# Side-chain swaps in a nanobody against a Nif11 domain protein

The starting design is a nanobody (VHH) modelled against a Nif11 domain-containing protein from Lentisphaerota, possibly just one domain of it. All structures and binding outcomes here come from computation, and none has been measured.

Target: MSVESARAFCMRLMADEEFQASLGKAESVDAIKEIIKKDNYDFTQHDLLKIVSELTGKKMTAEELEHEVVGFYRDEVAAGNPKAVENVTGWFRSI

Starting nanobody: QVQLVESGGGLVQAGGSLRLSCAASGFTFSEAFLWWYRQAPGKEREWVAAINPGGDYTWYADSVKGRFTISRDNAKNTVYLQMNSLKPEDTAVYYCNVFLMRRLFSGTRYWGQGTQVTVSA

The two are predicted to dock like this:
């Protein structure tokens, strides 16, 4: 688990639409975890929070981060999936 | 319309330095993420460096960390890539790129035309 891994993940999300699409096709929390694990990303909420603070220039709480991550996934990554919010929330709370 | 024009590329010997510049127009520069990518012959385009709107956070690919420095001058609408300790594997076309983020992780990406960097042994 590391801040470097969280950085690589965030940078890939912003750079790689095919990676986003693969996350959006995930049908469960475990499927999201497997996609992330397969590419050797390993990080905690704290690691992710540090990187997102760097990206945005804002200090935010874990609750605020969850809200932003859920919104991004629901609206951009897994648009139209009725389980999107459930799946990404389960994943976020597991890291 | 968004325009990005790279310059400063050229031929340099291994161990040398180059500074790339990217002049930007057609968007609010001070609110944008700026990025450098590169593409070597026969390879996919890869990310090199990024800088946030405020200029106080920078990110680097592992292959260039410690050797390359991204910076920005918001008064001149210009982003820079200082490349030190250059290696032959740094040979590529270097592209600057703007990401106009409208919410966390999502937005619109625009590309420049690129500038060639060639590092000889």
């Amino acid at each position: 688990m590391s801040v470097e891994s969280a950085r690589a993940f965030c940078m890939r999300l912003m750079a790689d639409e095919e990676f986003q699409a693969s996350l959006g096709k995930a049908e469960s929390v475990d499927a999201i975890k497997e996609i992330i694990k397969k590419d050797n990303y390993d990080f905690t909420q704290h690691d992710l929070l540090k990187i997102v603070s760097e990206l945005t220039g804002k200090k935010m709480t874990a609750e605020e981060l969850e809200h932003e991550v859920v919104g991004f996934y629901r609206d951009e990554v897994a648009a139209g999936n009725p389980k999107a919010v459930e799946n990404v929330t389960g994943w976020f709370r597991s890291i | 319309q968004v325009q990005l024009v790279e310059s400063g590329g050229g031929l340099v010997q291994a161990g040398g330095s180059l500074r790339l510049s990217c002049a930007a127009s057609g968007f609010t520069f001070s609110e944008a993420f700026l990025w450098w990518y590169r593409q070597a012959p026969g390879k996919e385009r890869e990310w090199v460096a990024a800088i946030n709107p405020g200029g106080d956070y920078t990110w680097y690919a592992d292959s260039v960390k410690g050797r390359f420095t991204i910076s920005r001058d918001n008064a001149k609408n210009t982003v820079y890539l200082q490349m030190n300790s250059l290696k032959p594997e740094d040979t590529a076309v270097y592209y600057c790129n703007v990401f106009l983020m409208r919410r966390l992780f999502s937005g619109t990406r625009y590309w420049g035309q690129g500038t060639q960097v060639t590092v000889s042994a």

Numbering runs sequentially along each chain, without an antibody scheme. The nanobody sits on a largely helical surface. Its Phe33 and Trp35 in CDR1, Trp59 in CDR2 and framework Trp47 cover a patch formed by target Met11, Met14 and Leu55. From CDR3, Leu104 and Phe105 meet neighbouring hydrophobic residues, while Arg102 and Arg103 pair with the target's acidic Asp75 and Glu76.

Each variant is built on and compared with the current lead, initially this design. All swaps are in the nanobody.

## p.Arg109Leu

The predicted effect of p.Arg109Leu is negative. In CDR3, Arg109 hydrogen-bonds to the backbone of target Met14, which a leucine side chain cannot do. The variant has no reliable pose, so that bond is only a plausible explanation. The starting design remains the current lead.

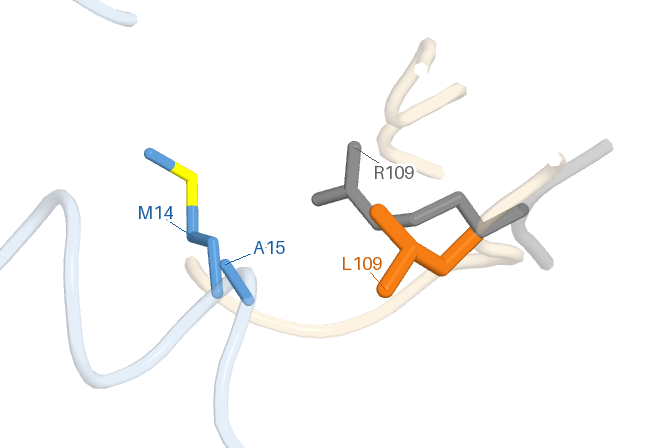
The p.Arg109Leu swap near target Met14 and Ala15, with the old side chain gray, the new one orange and target residues blue. Each close-up shows one of several predicted models, with close polar atoms joined by dashes; the discussion ignores those that don't recur across predictions.

## p.Pro53Met and p.Tyr57Phe

Computed binding goes up with p.Pro53Met and p.Tyr57Phe, both in CDR2. Pro53 has no consistent target contact, whereas the longer methionine just reaches target Leu55. Phe57 lies against target Glu54 as the tyrosine did. Some contacts elsewhere disappear, including the salt bridge from binder Arg102 to target Glu76, so the gain is hard to explain or assign to either swap. Both enter the current lead.

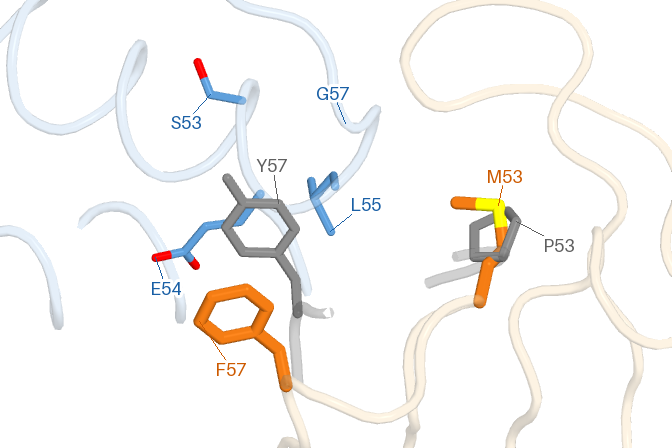
The p.Pro53Met and p.Tyr57Phe swaps beside target Ser53, Glu54 and Leu55.

## p.Ser106Thr

With p.Ser106Thr, predicted affinity is essentially unchanged. Ser106 in CDR3 touches target Phe72 and Glu76. Threonine keeps only the Glu76 contact, while binder Arg102 regains its salt bridge. Another small hydroxyl side chain seems tolerable here, but the current lead keeps serine.

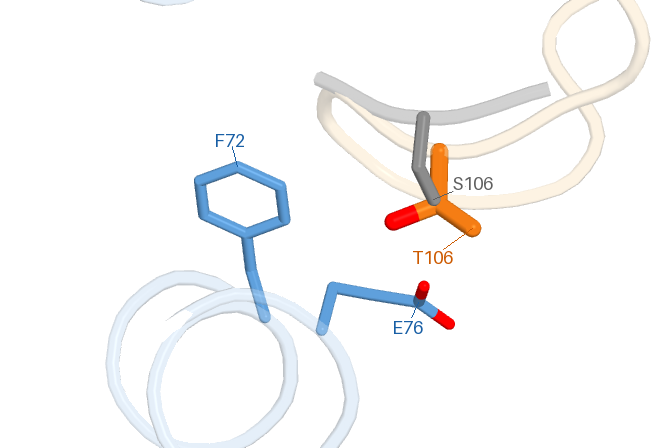
The p.Ser106Thr swap with target Phe72 and Glu76.

## p.Arg103Tyr and p.Phe105Ile

Combining p.Arg103Tyr and p.Phe105Ile in CDR3 makes predicted affinity fall sharply. Arg103 forms a salt bridge with target Asp75, despite the nearby positive charge of target Arg74. Phe105 nestles among target Cys10, Leu13, Met14 and Phe72. The variant gives up both a charge and a broad hydrophobic ring and cannot be placed with confidence. Either loss could be responsible, and neither swap is kept.

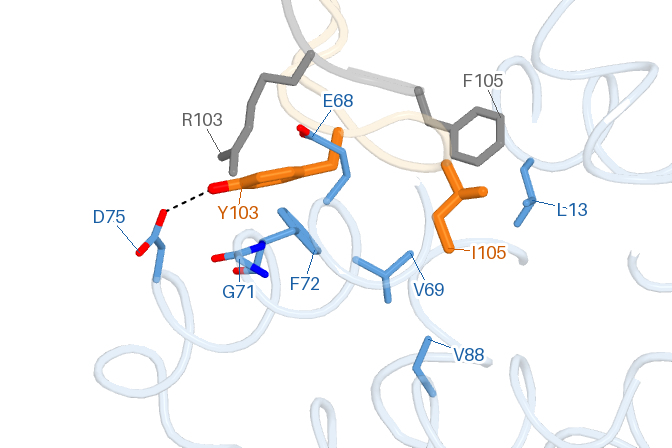
The p.Arg103Tyr and p.Phe105Ile swaps among target Leu13, Phe72 and Asp75.

## p.Phe33Asn and p.Phe57Leu

For p.Phe33Asn with p.Phe57Leu, the predicted effect is strongly negative. In the current lead, Phe33 rests on target Leu55 and Phe57 on target Glu54. Both rings go at once, and no dependable pose emerges to separate their effects. The pair is dropped.

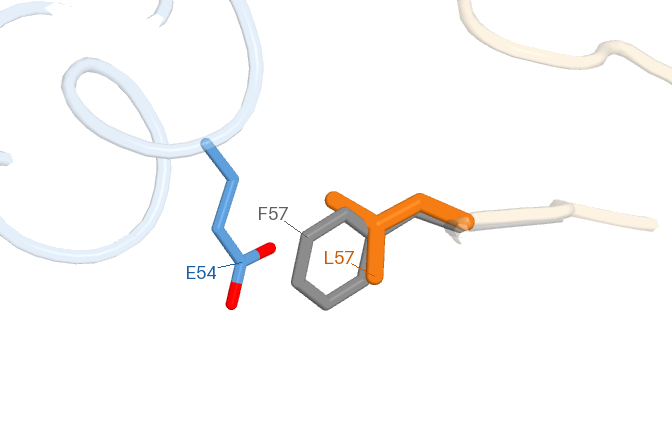
The p.Phe57Leu swap near target Glu54, with the variant laid onto the earlier design's pose.

## p.Phe33His

Computed binding goes down steeply with p.Phe33His, and the pose becomes uncertain. Histidine retains a ring, but a smaller and more polar one, probably a poor partner for the hydrocarbon side chain of target Leu55. Phe33 stays.

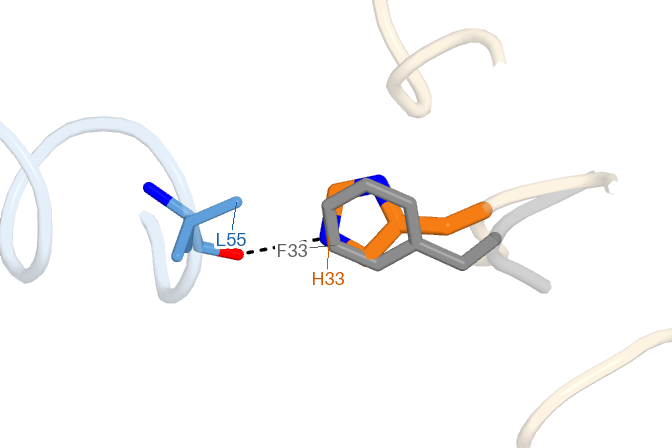
The p.Phe33His swap beside target Leu55.

## p.Trp59Phe

Predicted affinity rises with p.Trp59Phe. The smaller CDR2 ring keeps tryptophan's contacts with target Arg7, Met11 and Leu55 and adds Glu54. Binder Asn52 now hydrogen-bonds to the backbone of target Glu54, binder Met53 settles against target Thr56, and binder Ser106 hydrogen-bonds to target Glu76. Less bulk may let the loops seat better. This variant becomes the current lead.

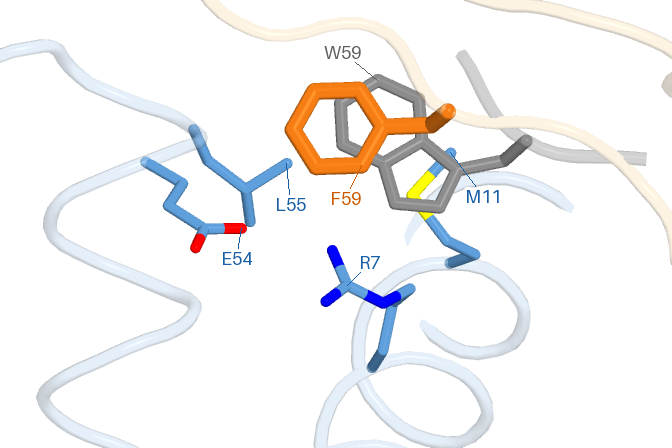
The p.Trp59Phe swap with target Arg7, Met11, Glu54 and Leu55.

## p.Met101Leu

The swap p.Met101Leu has a negative predicted effect. Met101 in CDR3 brushes target Met14 and Thr56, while the shorter, branched leucine makes no lasting contact. The hydrogen bond from binder Ser106 to target Glu76 also goes. Methionine's reach and flexibility may matter, and it is retained.

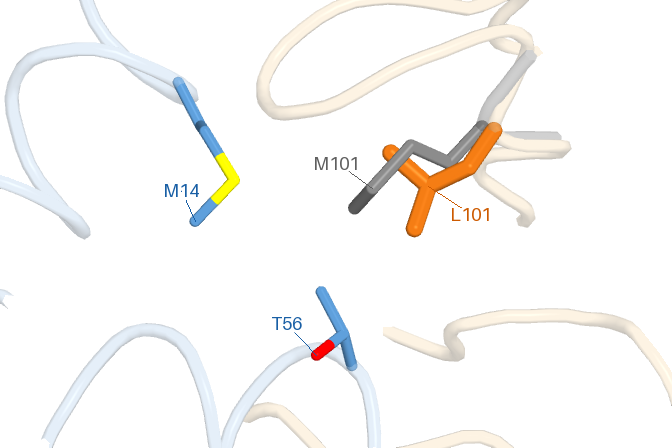
The p.Met101Leu swap near target Met14 and Thr56.

## p.Leu104Ser and p.Phe105Ile

Together, p.Leu104Ser and p.Phe105Ile send computed binding far down. Leu104 lies against target Val52 and Glu68, next to the hydrophobic site holding Phe105. A small polar residue and a smaller nonpolar one would probably leave this surface poorly filled, though no trustworthy pose shows which matters more. The current lead is unchanged.

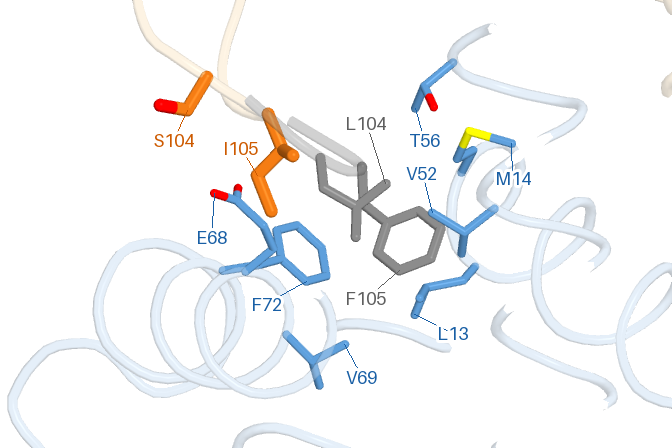
The p.Leu104Ser and p.Phe105Ile swaps near target Leu13, Met14, Val52 and Phe72, with the variant laid onto the earlier design's pose.

## p.Phe33Ser and p.Arg103His

Predicted affinity falls a long way with p.Phe33Ser and p.Arg103His. In the current lead, Phe33 spans target Met14 and Leu55, and Arg103 touches target Gly71 and pairs with Asp75. Serine offers little nonpolar surface, and histidine is short and mostly uncharged. The pose is unresolved, the effects cannot be separated, and both swaps are discarded.

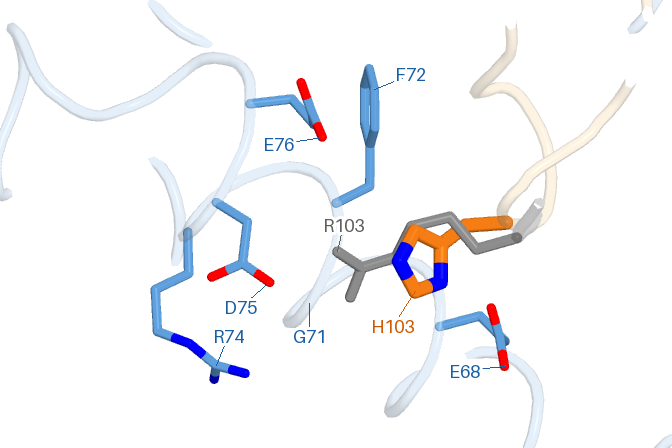
The p.Arg103His swap near target Gly71, Arg74 and Asp75.

## p.Phe33Asn

On its own, p.Phe33Asn has a large negative predicted effect and leaves no convincing pose. A polar amide replaces the ring covering target Met14 and Leu55. Alongside the histidine result, this suggests a need for a large hydrophobic side chain, and this swap alone could account for the earlier drop with p.Phe57Leu. Phe33 is kept.

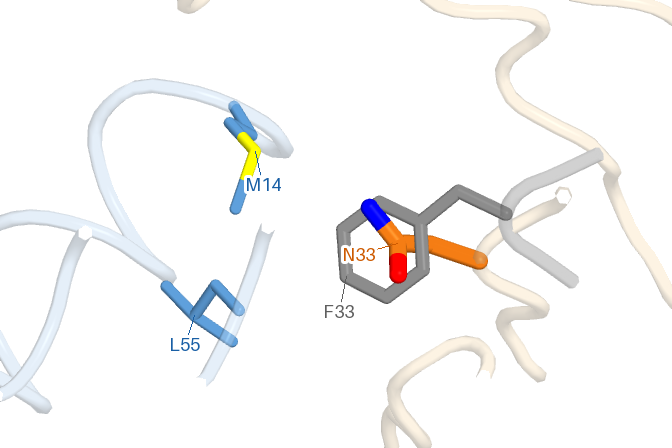
The p.Phe33Asn swap with target Met14 and Leu55.

## p.Ser106Arg

Computed binding goes down with p.Ser106Arg. Arginine keeps serine's contacts with target Phe72 and Glu76, reaches Gly71 and forms a salt bridge with Asp75. However, the hydrogen bond to Glu76 is lost, and binder Met53 and Phe59 leave target Thr56 and Glu54, respectively. The long side chain may shift the whole nanobody, costing more than the salt bridge returns. Serine stays.

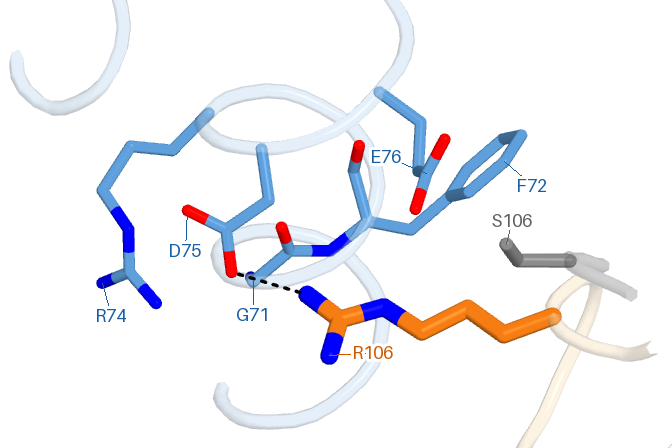
The p.Ser106Arg swap among target Gly71, Phe72, Asp75 and Glu76.

## p.Phe59Leu

With p.Phe59Leu, predicted affinity falls heavily. Leucine keeps target Met11 but trades Arg7, Glu54 and Leu55 for Ala8 and Arg12. Binder Trp47, Asn52 and Met53 also lose contacts as the pose shifts. Since tryptophan and phenylalanine both bridge target Met11 and Leu55, an aromatic ring appears to hold this arrangement. The swap is set aside.

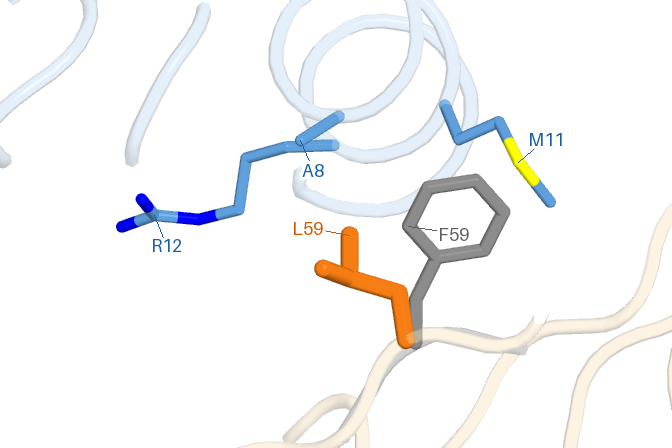
The p.Phe59Leu swap near target Ala8, Met11 and Arg12, with the old binder laid onto the new pose.

## p.Phe99Gln

The predicted effect is positive for p.Phe99Gln. Old and new CDR3 side chains alike only graze target Met14, so direct contacts do not explain the gain. Elsewhere, binder Trp35 reaches target Ala15, and binder Arg103 gains target Phe72 and a hydrogen bond to the Gly71 backbone, possibly because the loop settles differently. Gln99 joins the current lead.

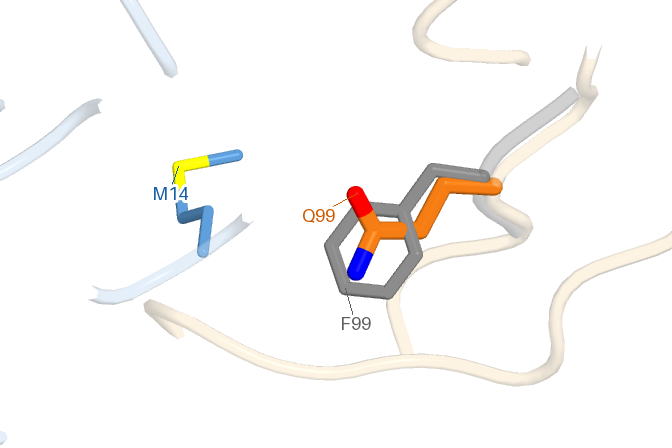
The p.Phe99Gln swap beside target Met14.

## p.Met53Pro

Restoring the starting residue through p.Met53Pro makes computed binding go down markedly. Proline cannot maintain methionine's contact with target Thr56, and binder Phe105 loses target Val52. This isolates position 53 and suggests that methionine's reach, or its freer backbone, matters in the current lead, which keeps it.

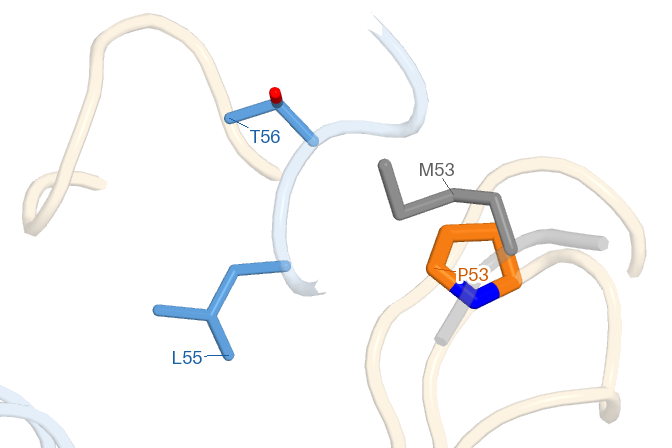
The p.Met53Pro swap near target Leu55 and Thr56.

## p.Phe57Gly and p.Leu104Val

Predicted affinity rises when p.Phe57Gly accompanies p.Leu104Val. Gly57 has only marginal contact with target Glu54, where the ring used to rest, while Val104 preserves leucine's contacts with target Val52 and Glu68. Binder Arg103 loses its hydrogen bond to target Gly71 and a salt bridge to Glu76. The contacts offer no clear reason for the gain, and neither swap can take sole credit. Both pass into the current lead.

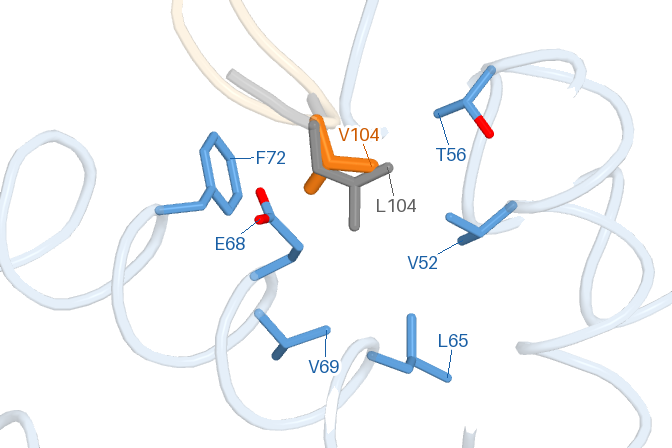
The p.Leu104Val swap with target Val52 and Glu68.

## p.Met53Gln

For p.Met53Gln, computed binding goes down. Glutamine is similar in length to methionine but polar, and it gives up target Thr56 for a faint contact with Leu55. Binder Phe105 also loses target Leu55. Taken with proline, this suggests that both length and nonpolar character count, so Met53 remains.

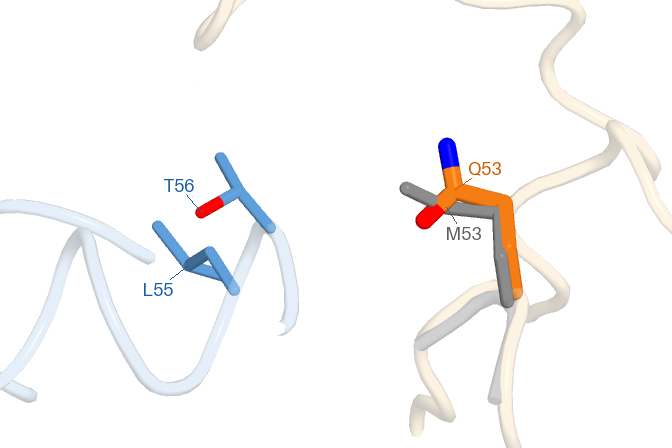
The p.Met53Gln swap near target Leu55 and Thr56.

## The final design and what the target favors

The best design carries p.Pro53Met, p.Phe99Gln, p.Trp59Phe, p.Tyr57Gly and p.Leu104Val. Its predicted binding is far better than that of the starting design, and its interface is modelled with confidence.

Final nanobody: QVQLVESGGGLVQAGGSLRLSCAASGFTFSEAFLWWYRQAPGKEREWVAAINMGGDGTFYADSVKGRFTISRDNAKNTVYLQMNSLKPEDTAVYYCNVQLMRRVFSGTRYWGQGTQVTVSA

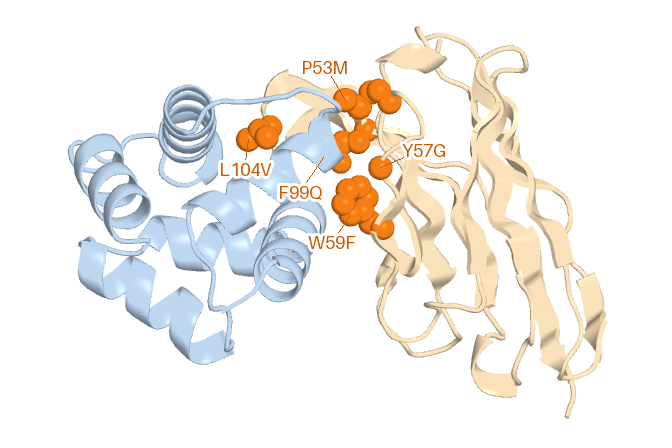
The whole final complex, with the target pale blue, the binder pale orange and side chains that differ from the start as orange spheres.

The predictions favor hydrophobic cover over target Met11, Met14 and Leu55. Phenylalanine does best among the residues tried at binder positions 33 and 59, alongside the untested Trp35 and Trp47. Binder Phe105 fills the site around target Cys10, Leu13, Met14 and Phe72, although it is only ever swapped with a neighbour. Position 104 accepts valine or leucine against target Val52, and flexible methionines suit positions 53 and 101. Positions 57 and 99 need no ring.

On the polar side, the final model pairs binder Arg102 and Arg103 with target Glu76 and Asp75, while binder Asn52 and Arg109 hydrogen-bond to the target backbone. Position 106 favors a small serine or threonine.

The predictions argue against polar residues at binder position 33, proline or glutamine at 53, leucine at 59, 101 or 109, and arginine at 106, even though it adds a salt bridge.